# Mutating an antibody Fv against UPF0102 protein MOMUL_16680

An arginine on a helix of the target, UPF0102 protein MOMUL_16680, lay where the antibody's heavy and light chains met, and both chains touched it. Around it were a patch of alanines, two tyrosines and a glutamate.

Target sequence: MTMARRRRGQRGEAAAAAYLERYGYRLLARNYRCPLGEIDIIAADGEEVVFVEVRTRSSGTFGTPQESVDVRKQLRLRRLANYYLSRHGLSNRPCRFDVVAVWLDRQERVTEIEVIKGAF

Starting design: VH: EVQLVESGGGLVQPGRSLRLSCTASGFTLSDYPMDWVRQAPGKGLEWVAEIFREISSYHTEYAESVKGRFTISRDDSKSIVYLQMNSLRTEDTALYYCTRNNRFLVGGQYYQGMDVWGKGTTVTVSS VL: DIQMTQSPSSVSASVGDRVTITCRASQSVGVRLNWYQQKPGKAPKLLIYKASSLHSGVPSRFSGSGSGTDFTLTISSLQPEDFASYFCQQGNGFPLTFGGGTKVEME

That arginine was target Arg22. Residues marked heavy or light belong to the binder and are numbered sequentially along each chain, without an antibody numbering scheme. All structures and binding outcomes were computed, and none was measured at the bench. Each round mutated the template, meaning the best design so far.

## Round 1: heavy p.His59Leu

The predicted outcome of heavy p.His59Leu was a strongly destabilized complex. In CDR-H2, the histidine had rested against target Ala14, Ala15 and Ala18. With leucine, no reliable binding geometry emerged, so the template was kept. A flat ring may suit this shallow helical surface better than a branched side chain.

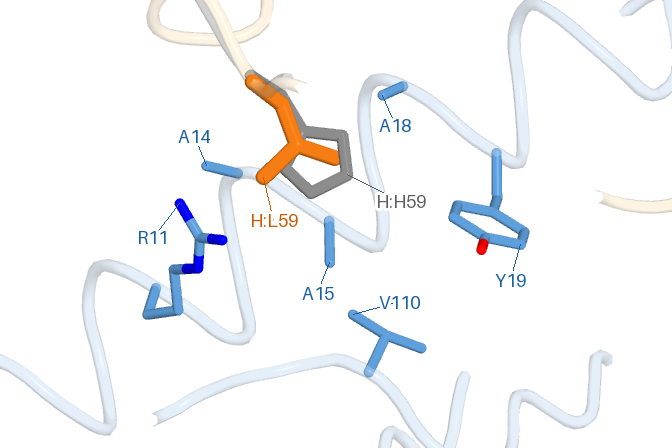
Heavy p.His59Leu, with the old side chain in gray, the new one in orange, and target Arg11, Ala14, Ala15, Ala18, Tyr19 and Val110 in blue. Each close-up shows one of several predicted models, with close polar atoms joined by dashes; a bond that most other predictions lack is treated as absent in the text.

## Round 2: heavy p.Tyr110Arg

The heavy p.Tyr110Arg variant's predicted affinity was far lower than the template's. The CDR-H3 tyrosine had lain against target Gly24 and Arg26, with a backbone-to-backbone hydrogen bond to Gly24. The variant could not be placed with confidence and was dropped. Losing the ring and bringing a positive charge near target Arg26 may both have hurt.

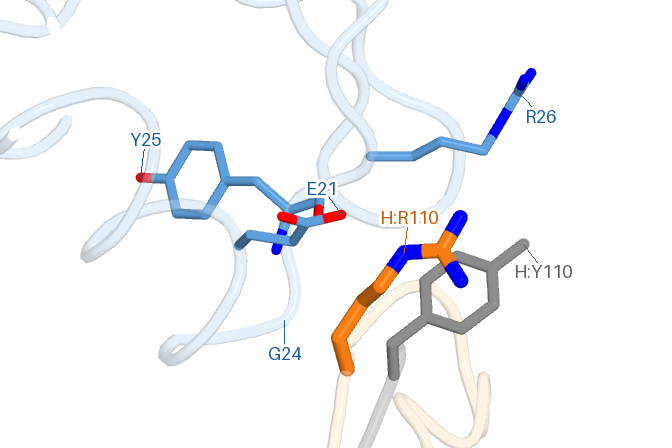
Heavy p.Tyr110Arg, laid onto the template's pose, with target Glu21, Gly24, Tyr25 and Arg26.

## Round 3: heavy p.Tyr32His

For binding to the target, heavy p.Tyr32His was computed to be favorable, and it entered the template. Neither residue at this CDR-H1 position made steady contact with the target, so the contacts did not explain the gain.

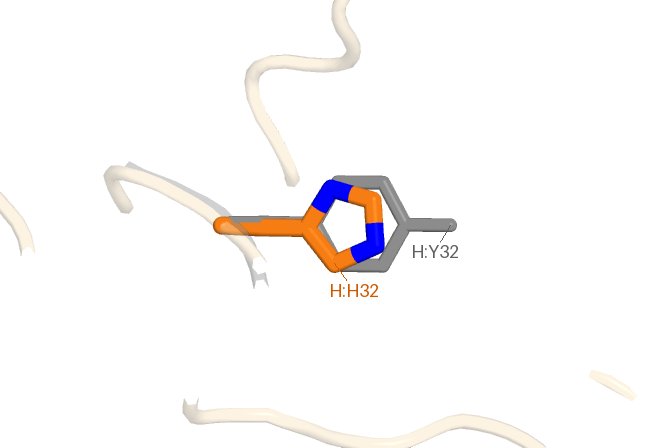
Heavy p.Tyr32His, with no target residue close enough to be drawn.

## Round 4: light p.Gly91Leu

With light p.Gly91Leu, predicted binding moved downward, and the template stood. This CDR-L3 position hydrogen-bonded to target Arg22 through its backbone both before and after. Leucine added no contact and may have crowded the space around the arginine.

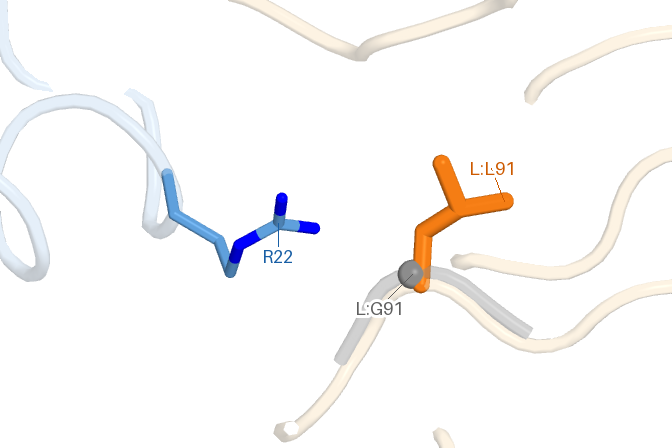
Light p.Gly91Leu beside target Arg22.

## Round 5: light p.Asn92Leu

Introducing light p.Asn92Leu raised the binder's predicted affinity, and the mutation was carried forward. The CDR-L3 asparagine had only grazed target Arg22 and Tyr23, whereas leucine settled against Tyr23. A nonpolar side chain probably made a better partner for the aromatic ring than the polar amide had.

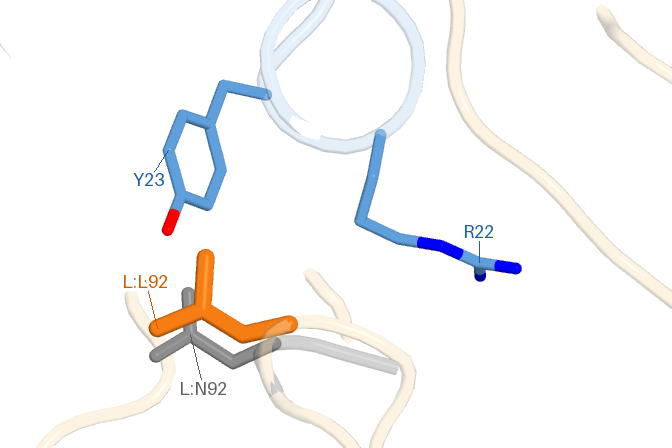
Light p.Asn92Leu with target Arg22 and Tyr23.

## Round 6: heavy p.Phe52Pro

Heavy p.Phe52Pro greatly destabilized the modelled complex and was discarded. The CDR-H2 phenylalanine had covered target Ala18, while the proline variant had no dependable pose. Proline removed a broad hydrophobic surface and may also have distorted the loop's backbone.

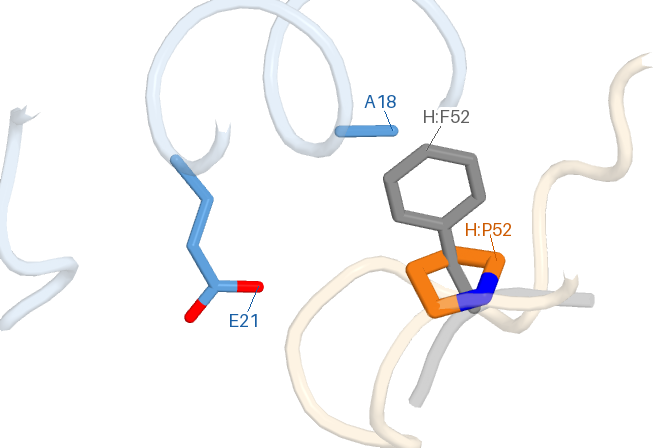
Heavy p.Phe52Pro with target Ala18 and Glu21.

## Round 7: light p.Leu92Phe

Compared with the template, the light p.Leu92Phe variant had a much lower expected affinity. Leucine's packing against target Tyr23 gave way to glancing contact with Arg22 and Tyr23. Hydrophobicity alone was apparently not enough, as the larger, rigid ring seemed to fit poorly. Leucine stayed.

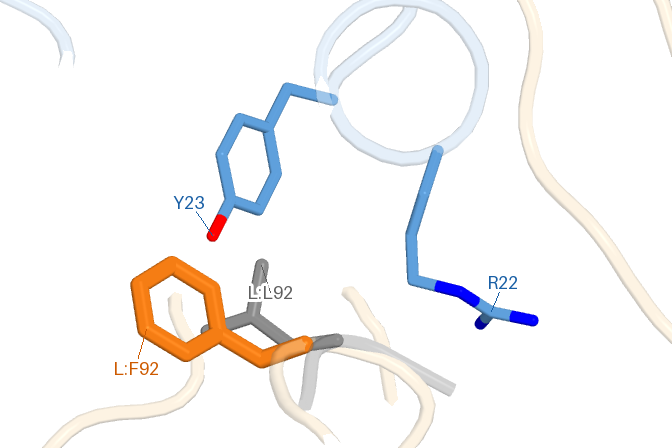
Light p.Leu92Phe with target Arg22 and Tyr23.

## Round 8: heavy p.His59Leu

Heavy p.His59Leu, repeated on the updated template, was predicted to be highly unfavorable. The histidine's contacts with target Ala14, Ala15 and Ala18 again gave way to an uncertain pose. The mutations adopted since the first attempt had not made leucine tolerable, and histidine remained.

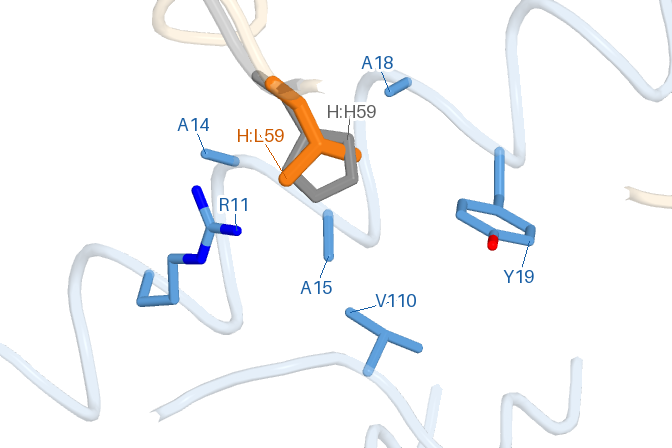
Heavy p.His59Leu with target Arg11, Ala14, Ala15, Ala18, Tyr19 and Val110.

## Round 9: heavy p.Ile55Val

The direction of predicted binding for heavy p.Ile55Val was steeply downward, leaving the template as it was. Like isoleucine, valine at this CDR-H2 position leaned on target Leu27 and made a backbone hydrogen bond to target Arg30. Elsewhere, however, packing was lost between heavy His59 and target Ala14, and between heavy Arg103 and target Glu21. Removing a single carbon may have shifted how the whole binder sat.

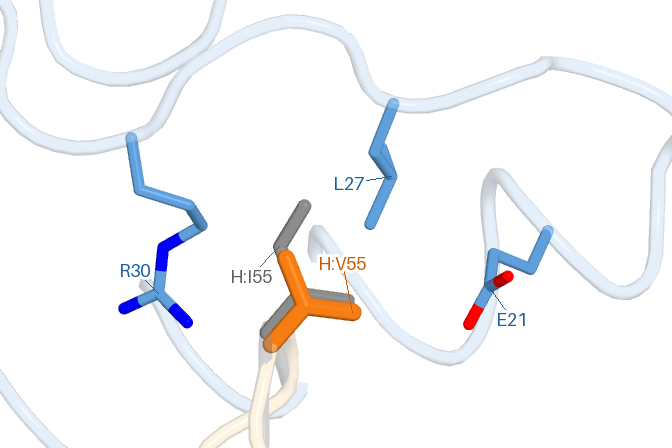
Heavy p.Ile55Val with target Glu21, Leu27 and Arg30.

## Round 10: light p.Gly91Ala

Introducing light p.Gly91Ala lowered the computed affinity, and glycine was retained. The backbone hydrogen bond to target Arg22 survived, as it had with leucine. Since even a methyl group carried a cost, the position may have lacked room for a side chain or needed glycine's backbone freedom.

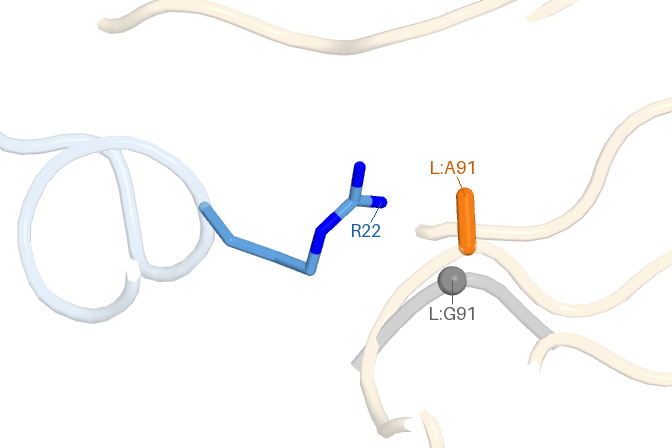
Light p.Gly91Ala beside target Arg22.

## Round 11: heavy p.Glu50Ala

The modelled outcome of heavy p.Glu50Ala was a far less stable complex, and the mutation was set aside. The CDR-H2 glutamate had formed a salt bridge with target Arg22. Alanine could offer no such charge, and the variant found no convincing pose, suggesting that the ion pair anchored the interface.

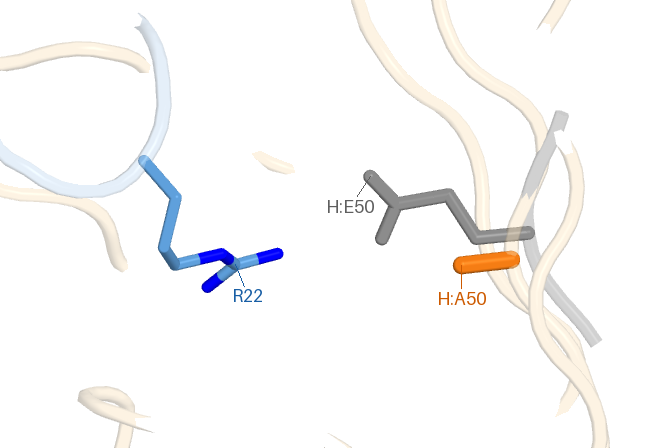
Heavy p.Glu50Ala beside target Arg22.

## Round 12: heavy p.Arg103Leu

The heavy p.Arg103Leu variant's predicted affinity was far higher than that of the template, which it replaced. In CDR-H3, arginine had both packed against target Glu21 and formed a salt bridge with it. Leucine kept only the packing, while heavy Gly108 gained a backbone hydrogen bond to target Arg26. The lost bridge may have been dispensable because heavy Arg53 also paired with target Glu21, and leucine perhaps let the loop settle more closely.

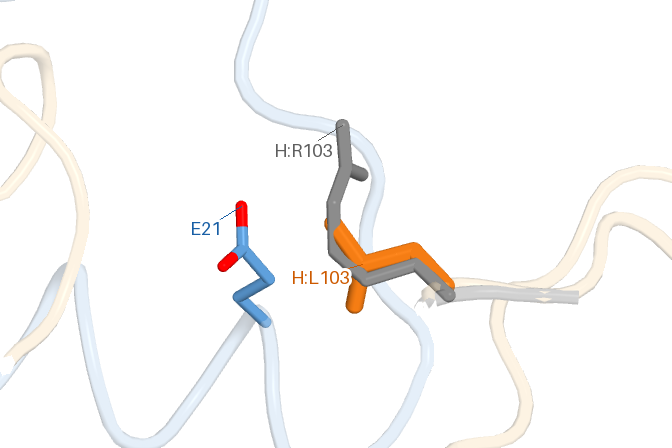
Heavy p.Arg103Leu beside target Glu21.

## Round 13: heavy p.Gln112Asp

Heavy p.Gln112Asp had essentially no effect on computed binding and was not adopted. The CDR-H3 glutamine had hydrogen-bonded to the backbone of target Glu21 and rested on Arg22. Aspartate kept that packing but traded the hydrogen bond for a salt bridge with Arg22, apparently an even exchange.

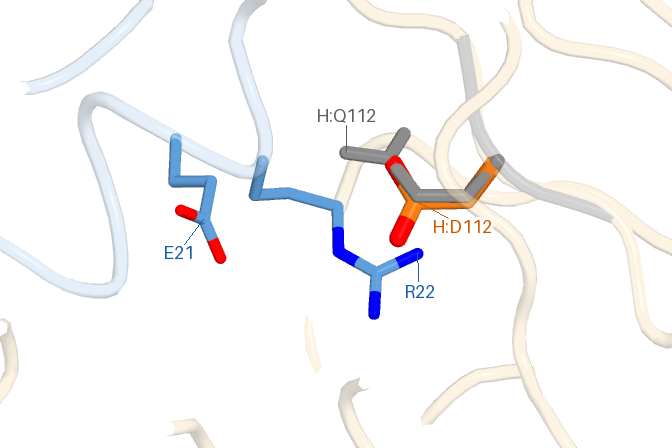
Heavy p.Gln112Asp with target Glu21 and Arg22.

## Round 14: heavy p.Ser56Asn

With heavy p.Ser56Asn, expected binding went sharply downward, so serine stayed. This small CDR-H2 residue had nestled against target Ala17 and Ala18, and the asparagine variant could not be positioned reliably. Its amide was probably too bulky for so close an approach to the helix.

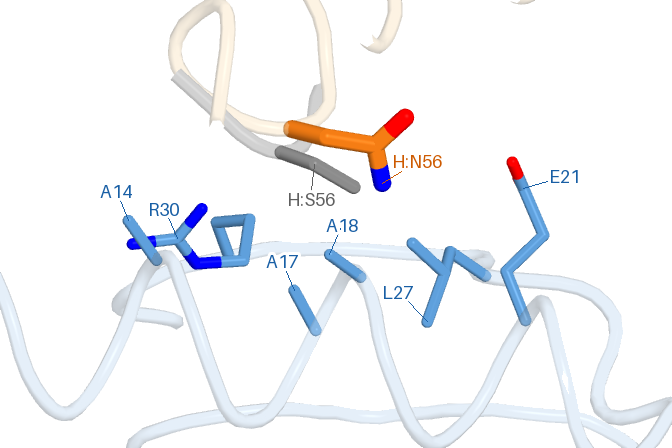
Heavy p.Ser56Asn, laid onto the template's pose, with target Ala14, Ala17, Ala18, Glu21, Leu27 and Arg30.

## Round 15: heavy p.Gln109Arg

Introducing heavy p.Gln109Arg kept the predicted affinity about the same, and the template was unchanged. The CDR-H3 glutamine had touched target Gly24 and hydrogen-bonded to Asp45. Arginine lay against target Gly24, Asp45 and Gly46 and formed a salt bridge with Asp45. The cost of desolvating and ordering a long, charged side chain may have offset those additions.

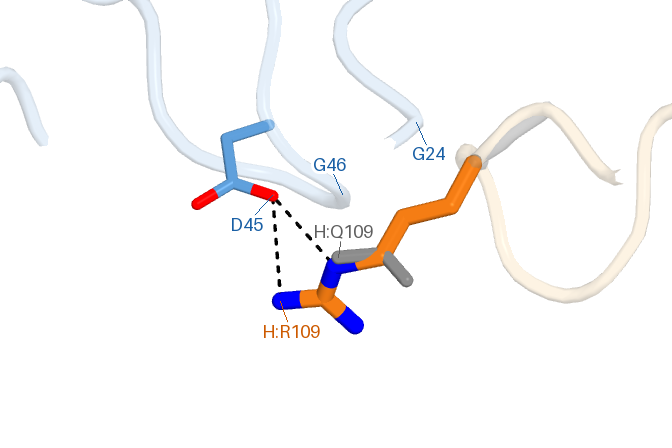
Heavy p.Gln109Arg with target Gly24, Asp45 and Gly46.

## Round 16: light p.Leu96Glu

Light p.Leu96Glu left the complex's predicted stability roughly unchanged and was not carried forward. Glutamate preserved the CDR-L3 leucine's packing against target Arg22 and added a salt bridge. With heavy Glu50 already paired to that arginine, a second acid may only have repaid the cost of shedding its water.

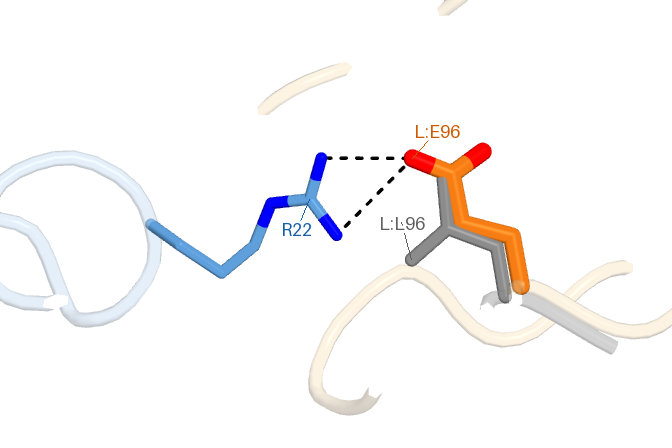
Light p.Leu96Glu beside target Arg22.

## The final design

The best design combined heavy p.Tyr32His + heavy p.Arg103Leu + light p.Asn92Leu. It was predicted to bind far better than the starting design, and its interface was modelled with confidence.

Final sequence: VH: EVQLVESGGGLVQPGRSLRLSCTASGFTLSDHPMDWVRQAPGKGLEWVAEIFREISSYHTEYAESVKGRFTISRDDSKSIVYLQMNSLRTEDTALYYCTRNNLFLVGGQYYQGMDVWGKGTTVTVSS VL: DIQMTQSPSSVSASVGDRVTITCRASQSVGVRLNWYQQKPGKAPKLLIYKASSLHSGVPSRFSGSGSGTDFTLTISSLQPEDFASYFCQQGLGFPLTFGGGTKVEME

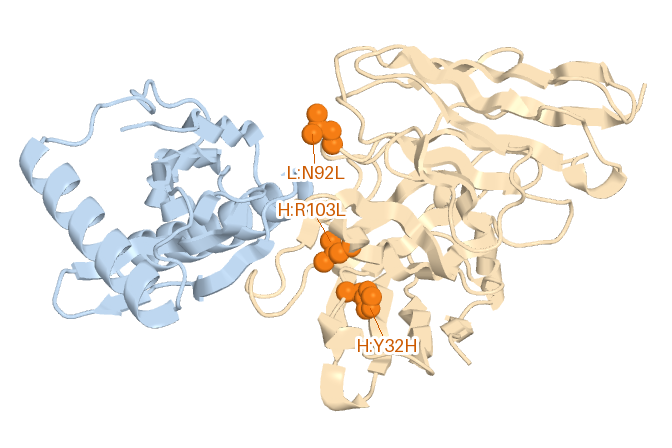
The whole final complex, with the target in pale blue, the binder in pale orange and the side chains that differ from the start as orange spheres.

## What this target wanted from a binder

Around target Arg22, the predictions favored an acid at heavy 50 and glycine at light 91, with leucine at light 92 against neighboring Tyr23. Along the target's helical alanines, they favored a close fit from CDR-H2: rings at heavy 52 and 59 and a small serine at heavy 56, with isoleucine at heavy 55 on target Leu27. In CDR-H3, they favored tyrosine at heavy 110 over target Gly24 and Arg26, and leucine rather than arginine at heavy 103. Histidine at heavy 32 helped for reasons the contacts did not reveal.

The predictions argued against removing the heavy Glu50 charge, replacing the contacting rings, shortening heavy Ile55, or adding bulk at heavy Ser56, light Gly91 or light Leu92. New salt bridges from heavy 109, heavy 112 or light 96 brought no clear gain. Once target Arg22 and Glu21 each had a charged partner, the predictions favored well-fitted nonpolar packing over further charge.